# A nanobody against an Acidobacteriota carrier domain-containing protein

The target is a carrier domain-containing protein from unclassified Acidobacteriota.

Target sequence: MSSTKSKKDELTDQTMMATVIDLVAKAAGDKPARIGPETMLFSSLETFDSFAMLELVLRLESTFALSIPDEDLDRDIFRSPQTIVTYLCWRLRIAPPEKPV

Starting nanobody, numbered sequentially along the chain: QVQLQESGGGLVQAGGSLRLSCAASGYTGIFYGMGWYRQAPGKEREFVAAIFSNGRTDYADSVKGRFTISRDNAKNTVYLQMNSLKPEDTAVYYCAALSRGGSVETYWGQGTQVTVSS

This is the structural model for those sequences.
């Protein structure tokens, strides 16, 4: 299968999504292979709770060099790796990724 | 050296109440989050409740309406008020605290036993 993605889309897909999934796995104490872009974190990962979300926030702040304000600590923003990537793109002024395939 | 010490556990009859406390020493800031986990014999450790630095709280479904988490930032202490206790709440309860700042670290207490007799 050949890719037709732009250079910007390629950077978003390979650097940000993969990184977010790895950080989710670390925060939940789970394997990255069990986590996809659409994985519903609070319902599908038994080990992903509110405390894990807080740990993930701190890891995201460190990794992406940003400050996540307390009002953004929202289960809708942290619903899945995809929603987290969308939020990060908005905060880092990167075009949002296209809908997952 | 950051240390968390739980207290307030014990034996109580079903329907009764207990209040757990967890005091942190060796840390001068406000923890980003504090919370409670529990582990019953033969089971995995499970989330009970968390309280954020901004005062927001969250609870496991199994304890909603019965348990209340609170914190006293001046004392670096988190509390768990446990009401309407059931035998299924029997477990070792662990305090957890998440630091913010230069290093991101989770600190754990040693645990306190809660036993609910029927």
């Amino acid at each position: 299968m050949s890719s037709t993605k732009s250079k910007k889309d390629e950077l978003t897909d390979q650097t940000m999504m993969a990184t977010v999934i790895d950080l989710v796995a670390k925060a939940a104490g789970d394997k990255p292979a069990r986590i996809g872009p659409e994985t519903m974190l609070f319902s599908s990962l038994e080990t992903f709770d509110s405390f894990a979300m807080l740990e993930l926030v701190l890891r995201l702040e460190s990794t992406f060099a940003l400050s996540i304000p307390d009002e953004d600590l929202d289960r809708d923003i942290f619903r899945s790796p995809q929603t987290i990537v969308t939020y990060l793109c908005w905060r880092l002024r990167i075009a949002p990724p296209e809908k997952p395939v | 050296q950051v240390q968390l010490q739980e207290s307030g556990g014990g034996l109580v009859q079903a329907g009764g109440s207990l209040r757990l406390s967890c005091a942190a020493s060796g840390y001068t800031g406000i923890f980003y989050g504090m919370g409670w986990y529990r582990q019953a014999p033969g089971k995995e450790r499970e989330f009970v409740a968390a309280i954020f630095s901004n005062g927001r709280t969250d609870y496991a479904d199994s304890v909603k309406g019965r348990f209340t988490i609170s914190r006293d930032n001046a004392k670096n202490t988190v509390y768990l008020q446990m009401n309407s206790l059931k035998p299924e709440d029997t477990a070792v309860y662990y305090c957890a605290a998440l630091s913010r700042g230069g290093s991101v670290e989770t600190y754990w207490g040693q645990g306190t036993q809660v036993t609910v007799s029927s």

All structures and binding effects described here are computed predictions, and none has been measured.

## CDR1 beside the target's F51

The first trial makes G35Y in the starting nanobody, our initial reference. Binding to the target under this substitution is predicted to be severely impaired. The binder's G35 only grazes the target's F51, and with tyrosine there the complex has no reliable pose. Nearby binder residues, including Y37, A96 and L98, already gather around F51, so a new ring probably competes for the space that the target's ring occupies.

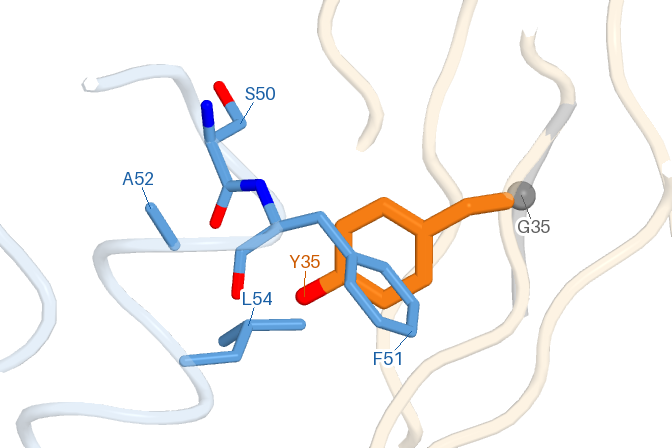
G35Y laid onto the reference pose near target S50, F51, A52 and L54, with the old residue in gray, the new side chain in orange and target residues in blue. The close-ups each come from a single predicted structure, whose polar contacts are dashed; the text goes by what most predictions agree on, which may be fewer bonds.

## CDR2 and CDR3 at the target's L73 and F51

The next trial pairs R56G/T106A. The predicted effect on binding is about nil, and the reference stays. In the reference, the binder's R56 lies against target L73 and hydrogen-bonds to its backbone, while the binder's T106 rests on target F51. The variant docks differently: G56 has no consistent partner, and A106 meets target P96 and forms a backbone-to-backbone hydrogen bond with target K99. Because the tie comes from another pose, it does not show that the original contacts are dispensable.

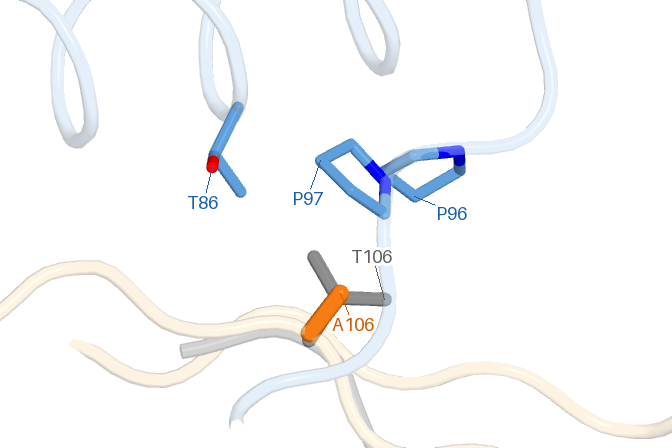
T106A with target T86, P96 and P97, the old binder superposed on the new pose.

## The target's helical face and its polar rim

Once Y32S is introduced into CDR1, the modelled interaction weakens sharply. The binder's Y32 lies across target L54, V57 and L58, a hydrophobic patch on a helix, whereas the serine variant cannot be placed with confidence. A short, polar side chain presumably cannot cover what the aromatic ring did.

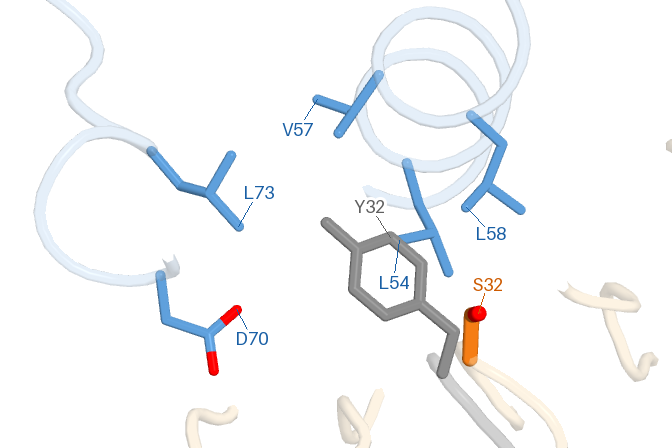
Y32S with target L54, V57, L58, D70 and L73.

In the presence of D58S, in CDR2, predicted binding appears greatly diminished. The binder's D58 sits against target S50, hydrogen-bonds to it and forms a salt bridge with target R75. With serine, no dependable pose emerges. Serine can still hydrogen-bond, but it lacks the charge and probably the reach to serve both partners.

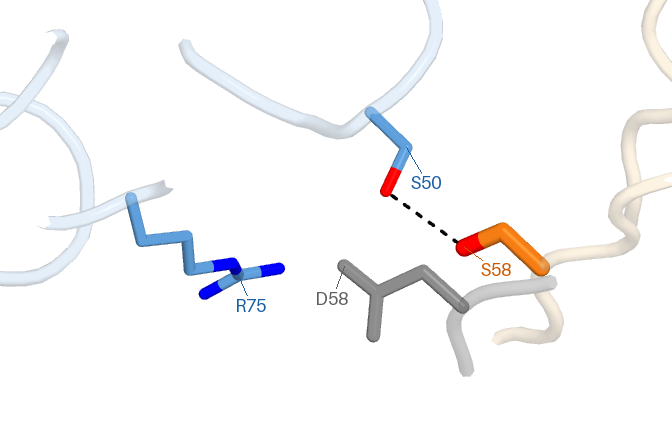
D58S with target S50 and R75.

The M34K/L98V variant is computed to be a strongly affinity-reducing change. The binder's M34 only brushes target F51, but its L98, in CDR3, nestles among target F51, L54, E55 and L58. The variant has no well-defined pose. Valine may be too short for that site, and lysine may put a charge where a nanobody side chain usually faces its own core. This trial cannot separate the two.

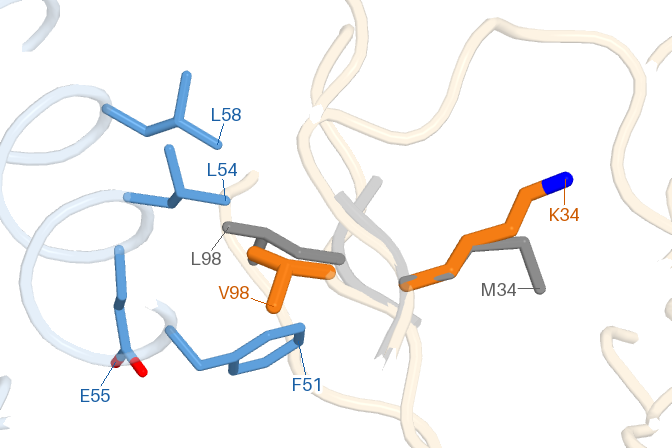
M34K/L98V overlaid on the reference pose, with target F51, L54, E55 and L58.

Binding under S53D, in CDR2, is predicted to be impaired, though less severely than in the preceding trial. The binder's S53 has no persistent target contact, and the aspartate variant docks without confidence, so lost contacts do not explain the result. Repulsion from the target's nearby D70 is one possibility. The starting design remains the reference.

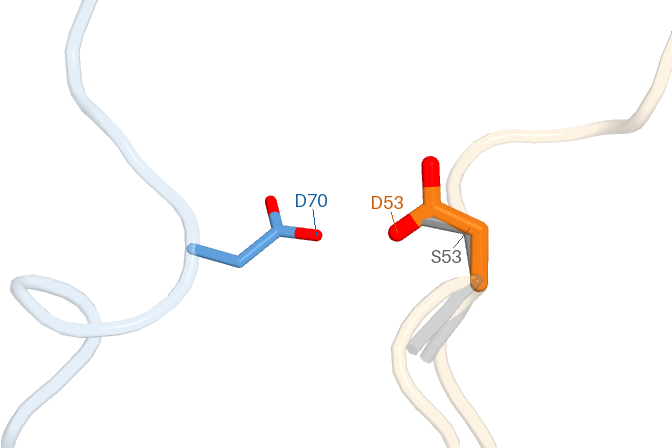
S53D overlaid on the reference pose, with target D70.

## CDR3 at the target's L58

The next trial is V104G. The prediction is favorable, and this variant becomes the reference. The binder's V104 leans on target L58, which glycine hardly reaches, so the gains appear elsewhere. The binder's Y32 now meets target L73, its A50 meets target F51, and its S53 hydrogen-bonds to target D70. Removing a stiff, branched residue may let CDR3 relax and the other loops settle closer. A side chain that touches the target is not necessarily helping.

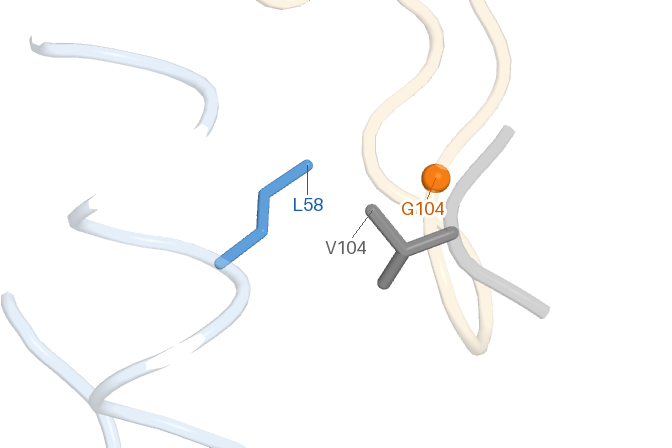
V104G with target L58.

## Around the target's F51, L54 and S50

Once Y32R/D58E is introduced on the V104G background, the predicted interaction weakens greatly. In the reference, the binder's Y32 covers target L54, V57, L58 and L73, and its D58 links target S50 and R75. The variant finds no convincing pose. Arginine brings a charge to a greasy surface, while glutamate keeps the acid but extends it by one carbon. Either could be responsible, so we cannot judge glutamate on its own.

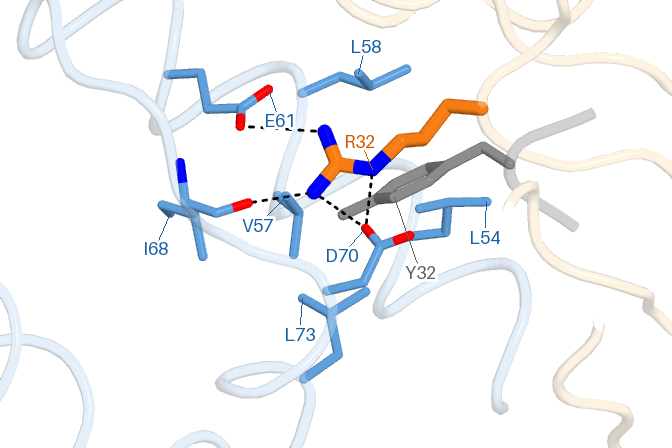
Y32R with target residues including L54, V57, L58, E61 and L73.

In the presence of G33A/M34Y, both in CDR1, modelled binding appears enhanced. The pair joins V104G in the reference. The binder's G33 only skims target F51 and L54, whereas A33 makes a proper contact with F51. Binder position 34 stays at the fringe of that ring as either methionine or tyrosine.

The surroundings shift too. The binder's F52 gains contact with target L73 and its T106 with target F51, while its Y32 lets go of target V57 and L73 and its F47 leaves target S50. A methyl group filling a small gap beside F51 is an attractive explanation, but Y34 could also reshape the loop from beneath, and neither substitution is tested alone.

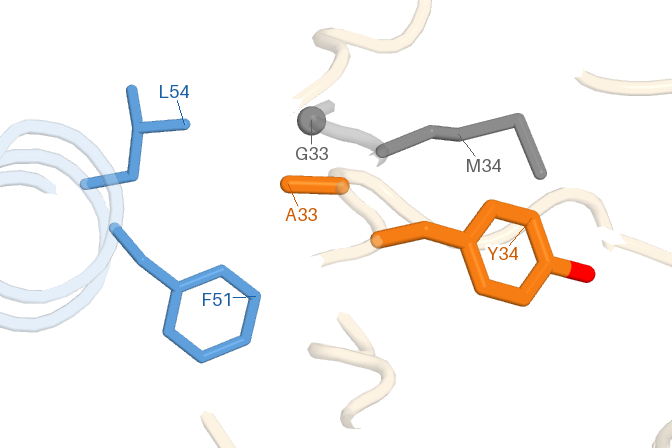
G33A/M34Y with target F51 and L54.

On this reference, L98V alone is predicted to reduce affinity substantially. The binder's leucine again touches target F51, L54, E55 and L58, and the valine variant has no trustworthy pose. Here the loss needs no help from M34K. Valine is hydrophobic too, but it is shorter and branches next to the backbone, which suggests that this site depends on reach and shape.

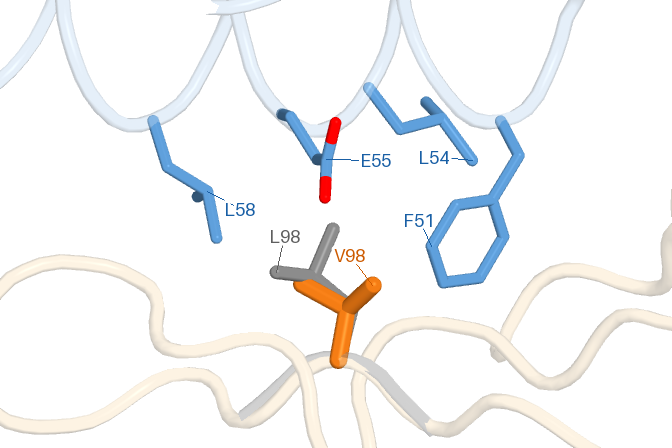
L98V overlaid on the reference pose, with target F51, L54, E55 and L58.

Binding under G35T is computed to be badly impaired. The binder's glycine sits just within reach of target F51, and with threonine the docking becomes uncertain. Threonine is much smaller than the tyrosine tried earlier, so there seems to be very little spare room here.

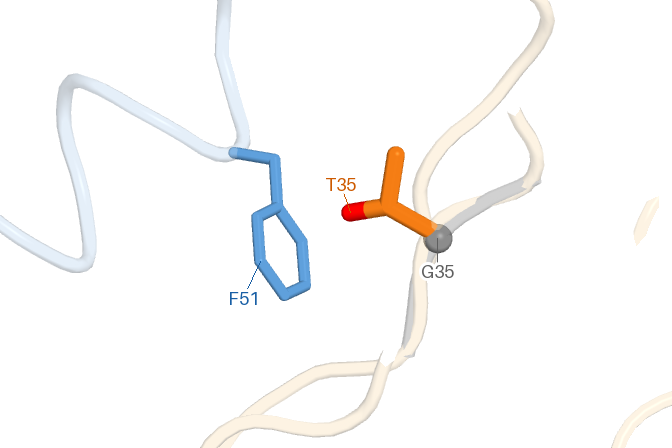
G35T overlaid on the reference pose, with target F51.

The next trial combines F52Y/S103W, in CDR2 and CDR3. The prediction is strongly unfavorable. In the reference, the binder's F52 lies against target S50, M53, L54 and L73, while its S103 passes lightly by target L58, R59 and S62. The variant moves to another pose, where Y52 hydrogen-bonds to the backbone of target W90 and W103 rests on target E38 and M40. An added hydroxyl may suit the largely hydrophobic site poorly, or tryptophan may be too bulky at the rim. The two effects cannot be told apart.

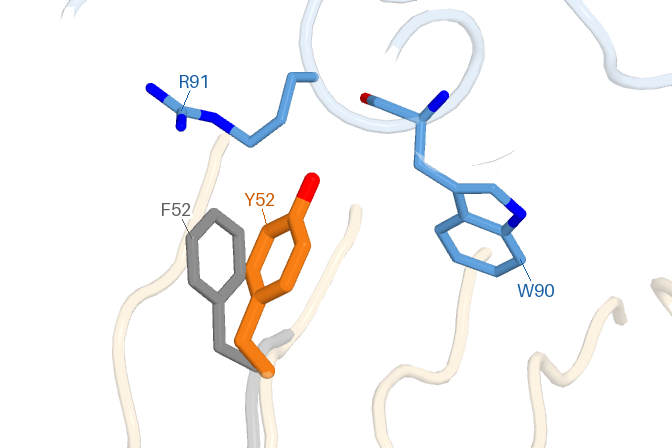
F52Y with target W90 and R91, the old binder superposed on the new pose.

Once G35R is introduced, the modelled interaction weakens drastically. The glycine's slight contact with target F51 gives way to a different pose, with the binder's R35 lying on target W90 and hydrogen-bonding to the backbone of target C89 and W90. Those new bonds evidently do not make up for the original arrangement. Aromatic, small polar and charged replacements have now all fared poorly, which points to lack of space as the shared cause.

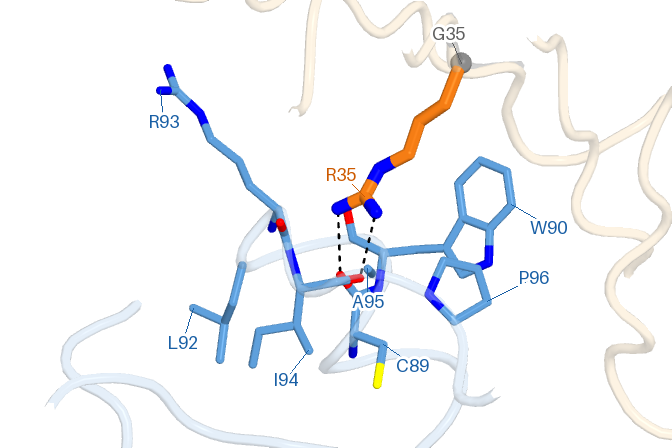
G35R with target C89, W90 and L92 through P96, the old binder superposed on the new pose.

In the presence of D58S, now on the G33A/M34Y/V104G reference, predicted binding again appears much diminished. The binder's aspartate still hydrogen-bonds to target S50 and pairs with target R75, and the serine variant again lacks a settled pose. The gains made elsewhere do not seem to make this polar anchor redundant.

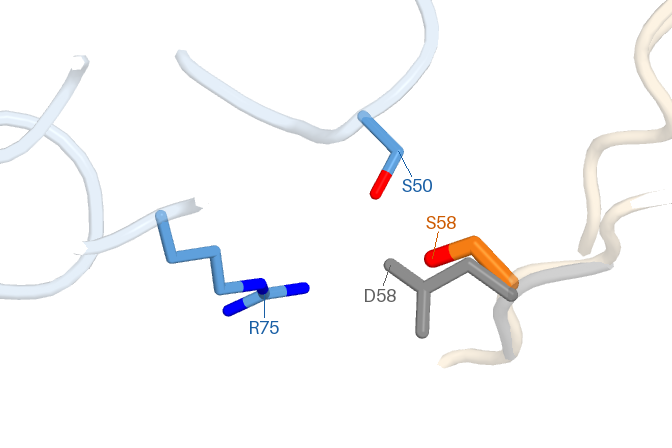
D58S overlaid on the reference pose, with target S50 and R75.

## CDR2 at the start of the target helix

The A50T variant is predicted to be an affinity-enhancing change, and it becomes the reference. Before the substitution, the binder's A50 is only in marginal contact with target S50 and F51. Threonine fits against both, and it hydrogen-bonds to target S50 and to the backbone of target F51. The first turn of a helix often has backbone amides without partners. A compact side chain offering both a hydroxyl and a methyl group plausibly satisfies one of these while filling a gap.

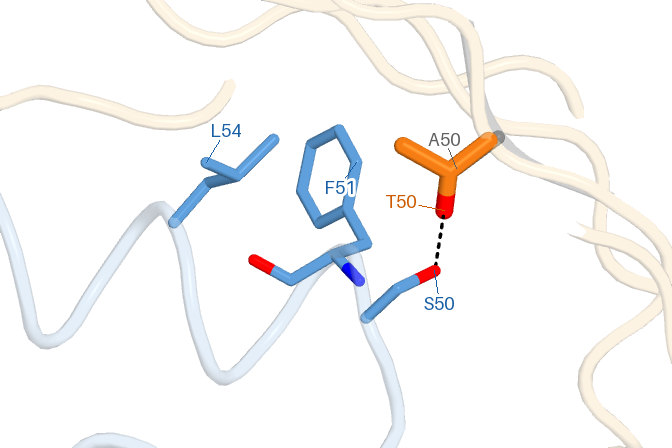
Binder substitution A50T with target S50, F51 and L54.

## Along the helix from the target's L54 to S62

Binding under Y32Q is predicted to be heavily impaired. The binder's Y32 covers target L54 and L58 in the reference, whereas Q32 meets target I77 in a different pose. Glutamine is longer than serine yet also fares badly, so length alone is unlikely to be enough. The patch seems to need the broad nonpolar face of the ring.

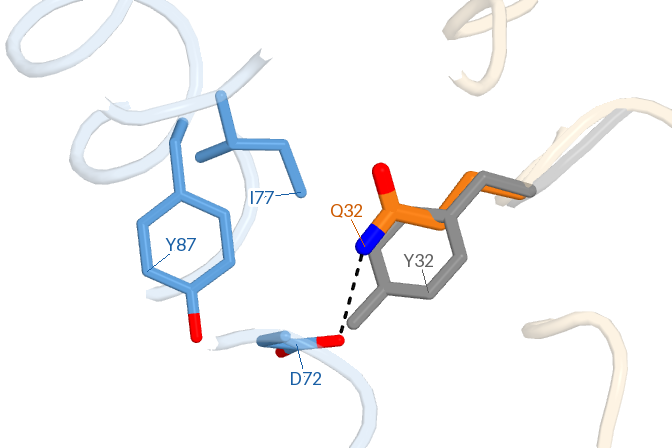
Y32Q with target D72, I77 and Y87, the old binder superposed on the new pose.

The next trial is S103G, in CDR3. It has essentially no predicted effect, and the reference keeps its serine. Both residues make only glancing contact with target L58, R59 and S62. Elsewhere the binder's N54 stops resting against target D70, at no evident cost. The serine hydroxyl appears to contribute little.

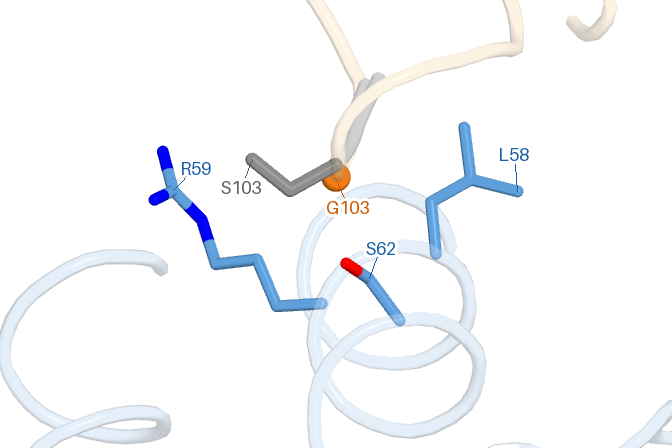
S103G with target L58, R59 and S62.

Once S103L is introduced, the modelled interaction persists much as before, and the substitution is not kept. Despite its size, leucine stays just as loosely associated with target L58, R59 and S62. Together with the glycine result, this suggests an edge position with no pocket to fill.

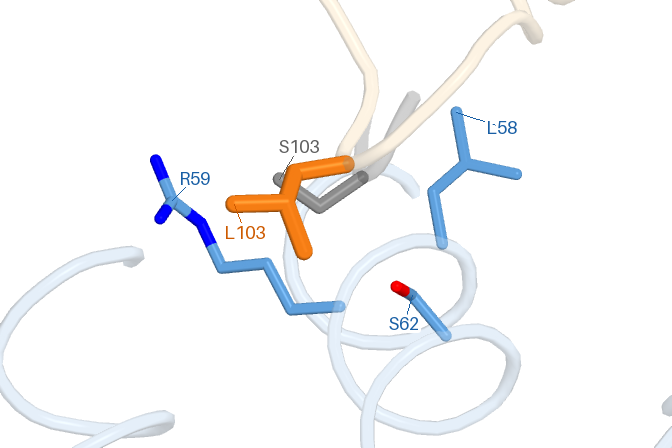
S103L with target L58, R59 and S62.

## The whole interface

The best design overall is G33A/M34Y/A50T/V104G. It is predicted to bind far better than the starting nanobody, and its interface is modelled with confidence.

Final sequence: QVQLQESGGGLVQAGGSLRLSCAASGYTGIFYAYGWYRQAPGKEREFVATIFSNGRTDYADSVKGRFTISRDNAKNTVYLQMNSLKPEDTAVYYCAALSRGGSGETYWGQGTQVTVSS

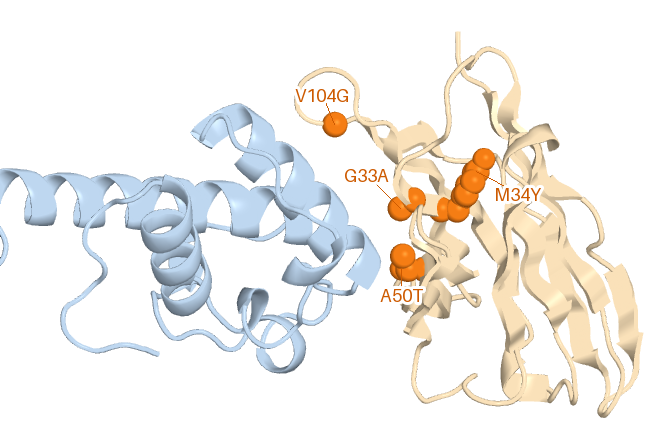
The whole final complex, with the target in pale blue, the binder in pale orange and the side chains that differ from the start as orange spheres.

The predictions favor a binder that fits closely around the target's F51 and covers the adjoining L54 and L58. Binder residues A33, Y37, T50, A96, L98 and T106 surround the phenylalanine. Binder position 35 is best left as glycine, position 98 prefers leucine to valine, and position 32 prefers an aromatic ring to a polar chain. The binder's F52 extends the hydrophobic cover over target M53, L54 and L73.

Around that core, the predictions favor well-placed polar groups: threonine at binder position 50 for the start of the target helix, and aspartate at binder position 58 for target S50 and R75. The final model also links binder Y37 to target D49, binder N54 to target D70, binder R56 to the backbone of target L73, binder R100 to target E61 and binder T106 to target E55, though none of these is probed alone. Glycine is preferred to valine at binder position 104, the binder's A33 and Y34 are favored as a pair, and its position 103 accepts serine, glycine or leucine about equally.

The changes to avoid in the binder, on these predictions, are adding bulk at 35, shortening L98, trading the ring at 32 for a polar side chain, removing the acid at 58, and placing an acid at 53 near the target's D70.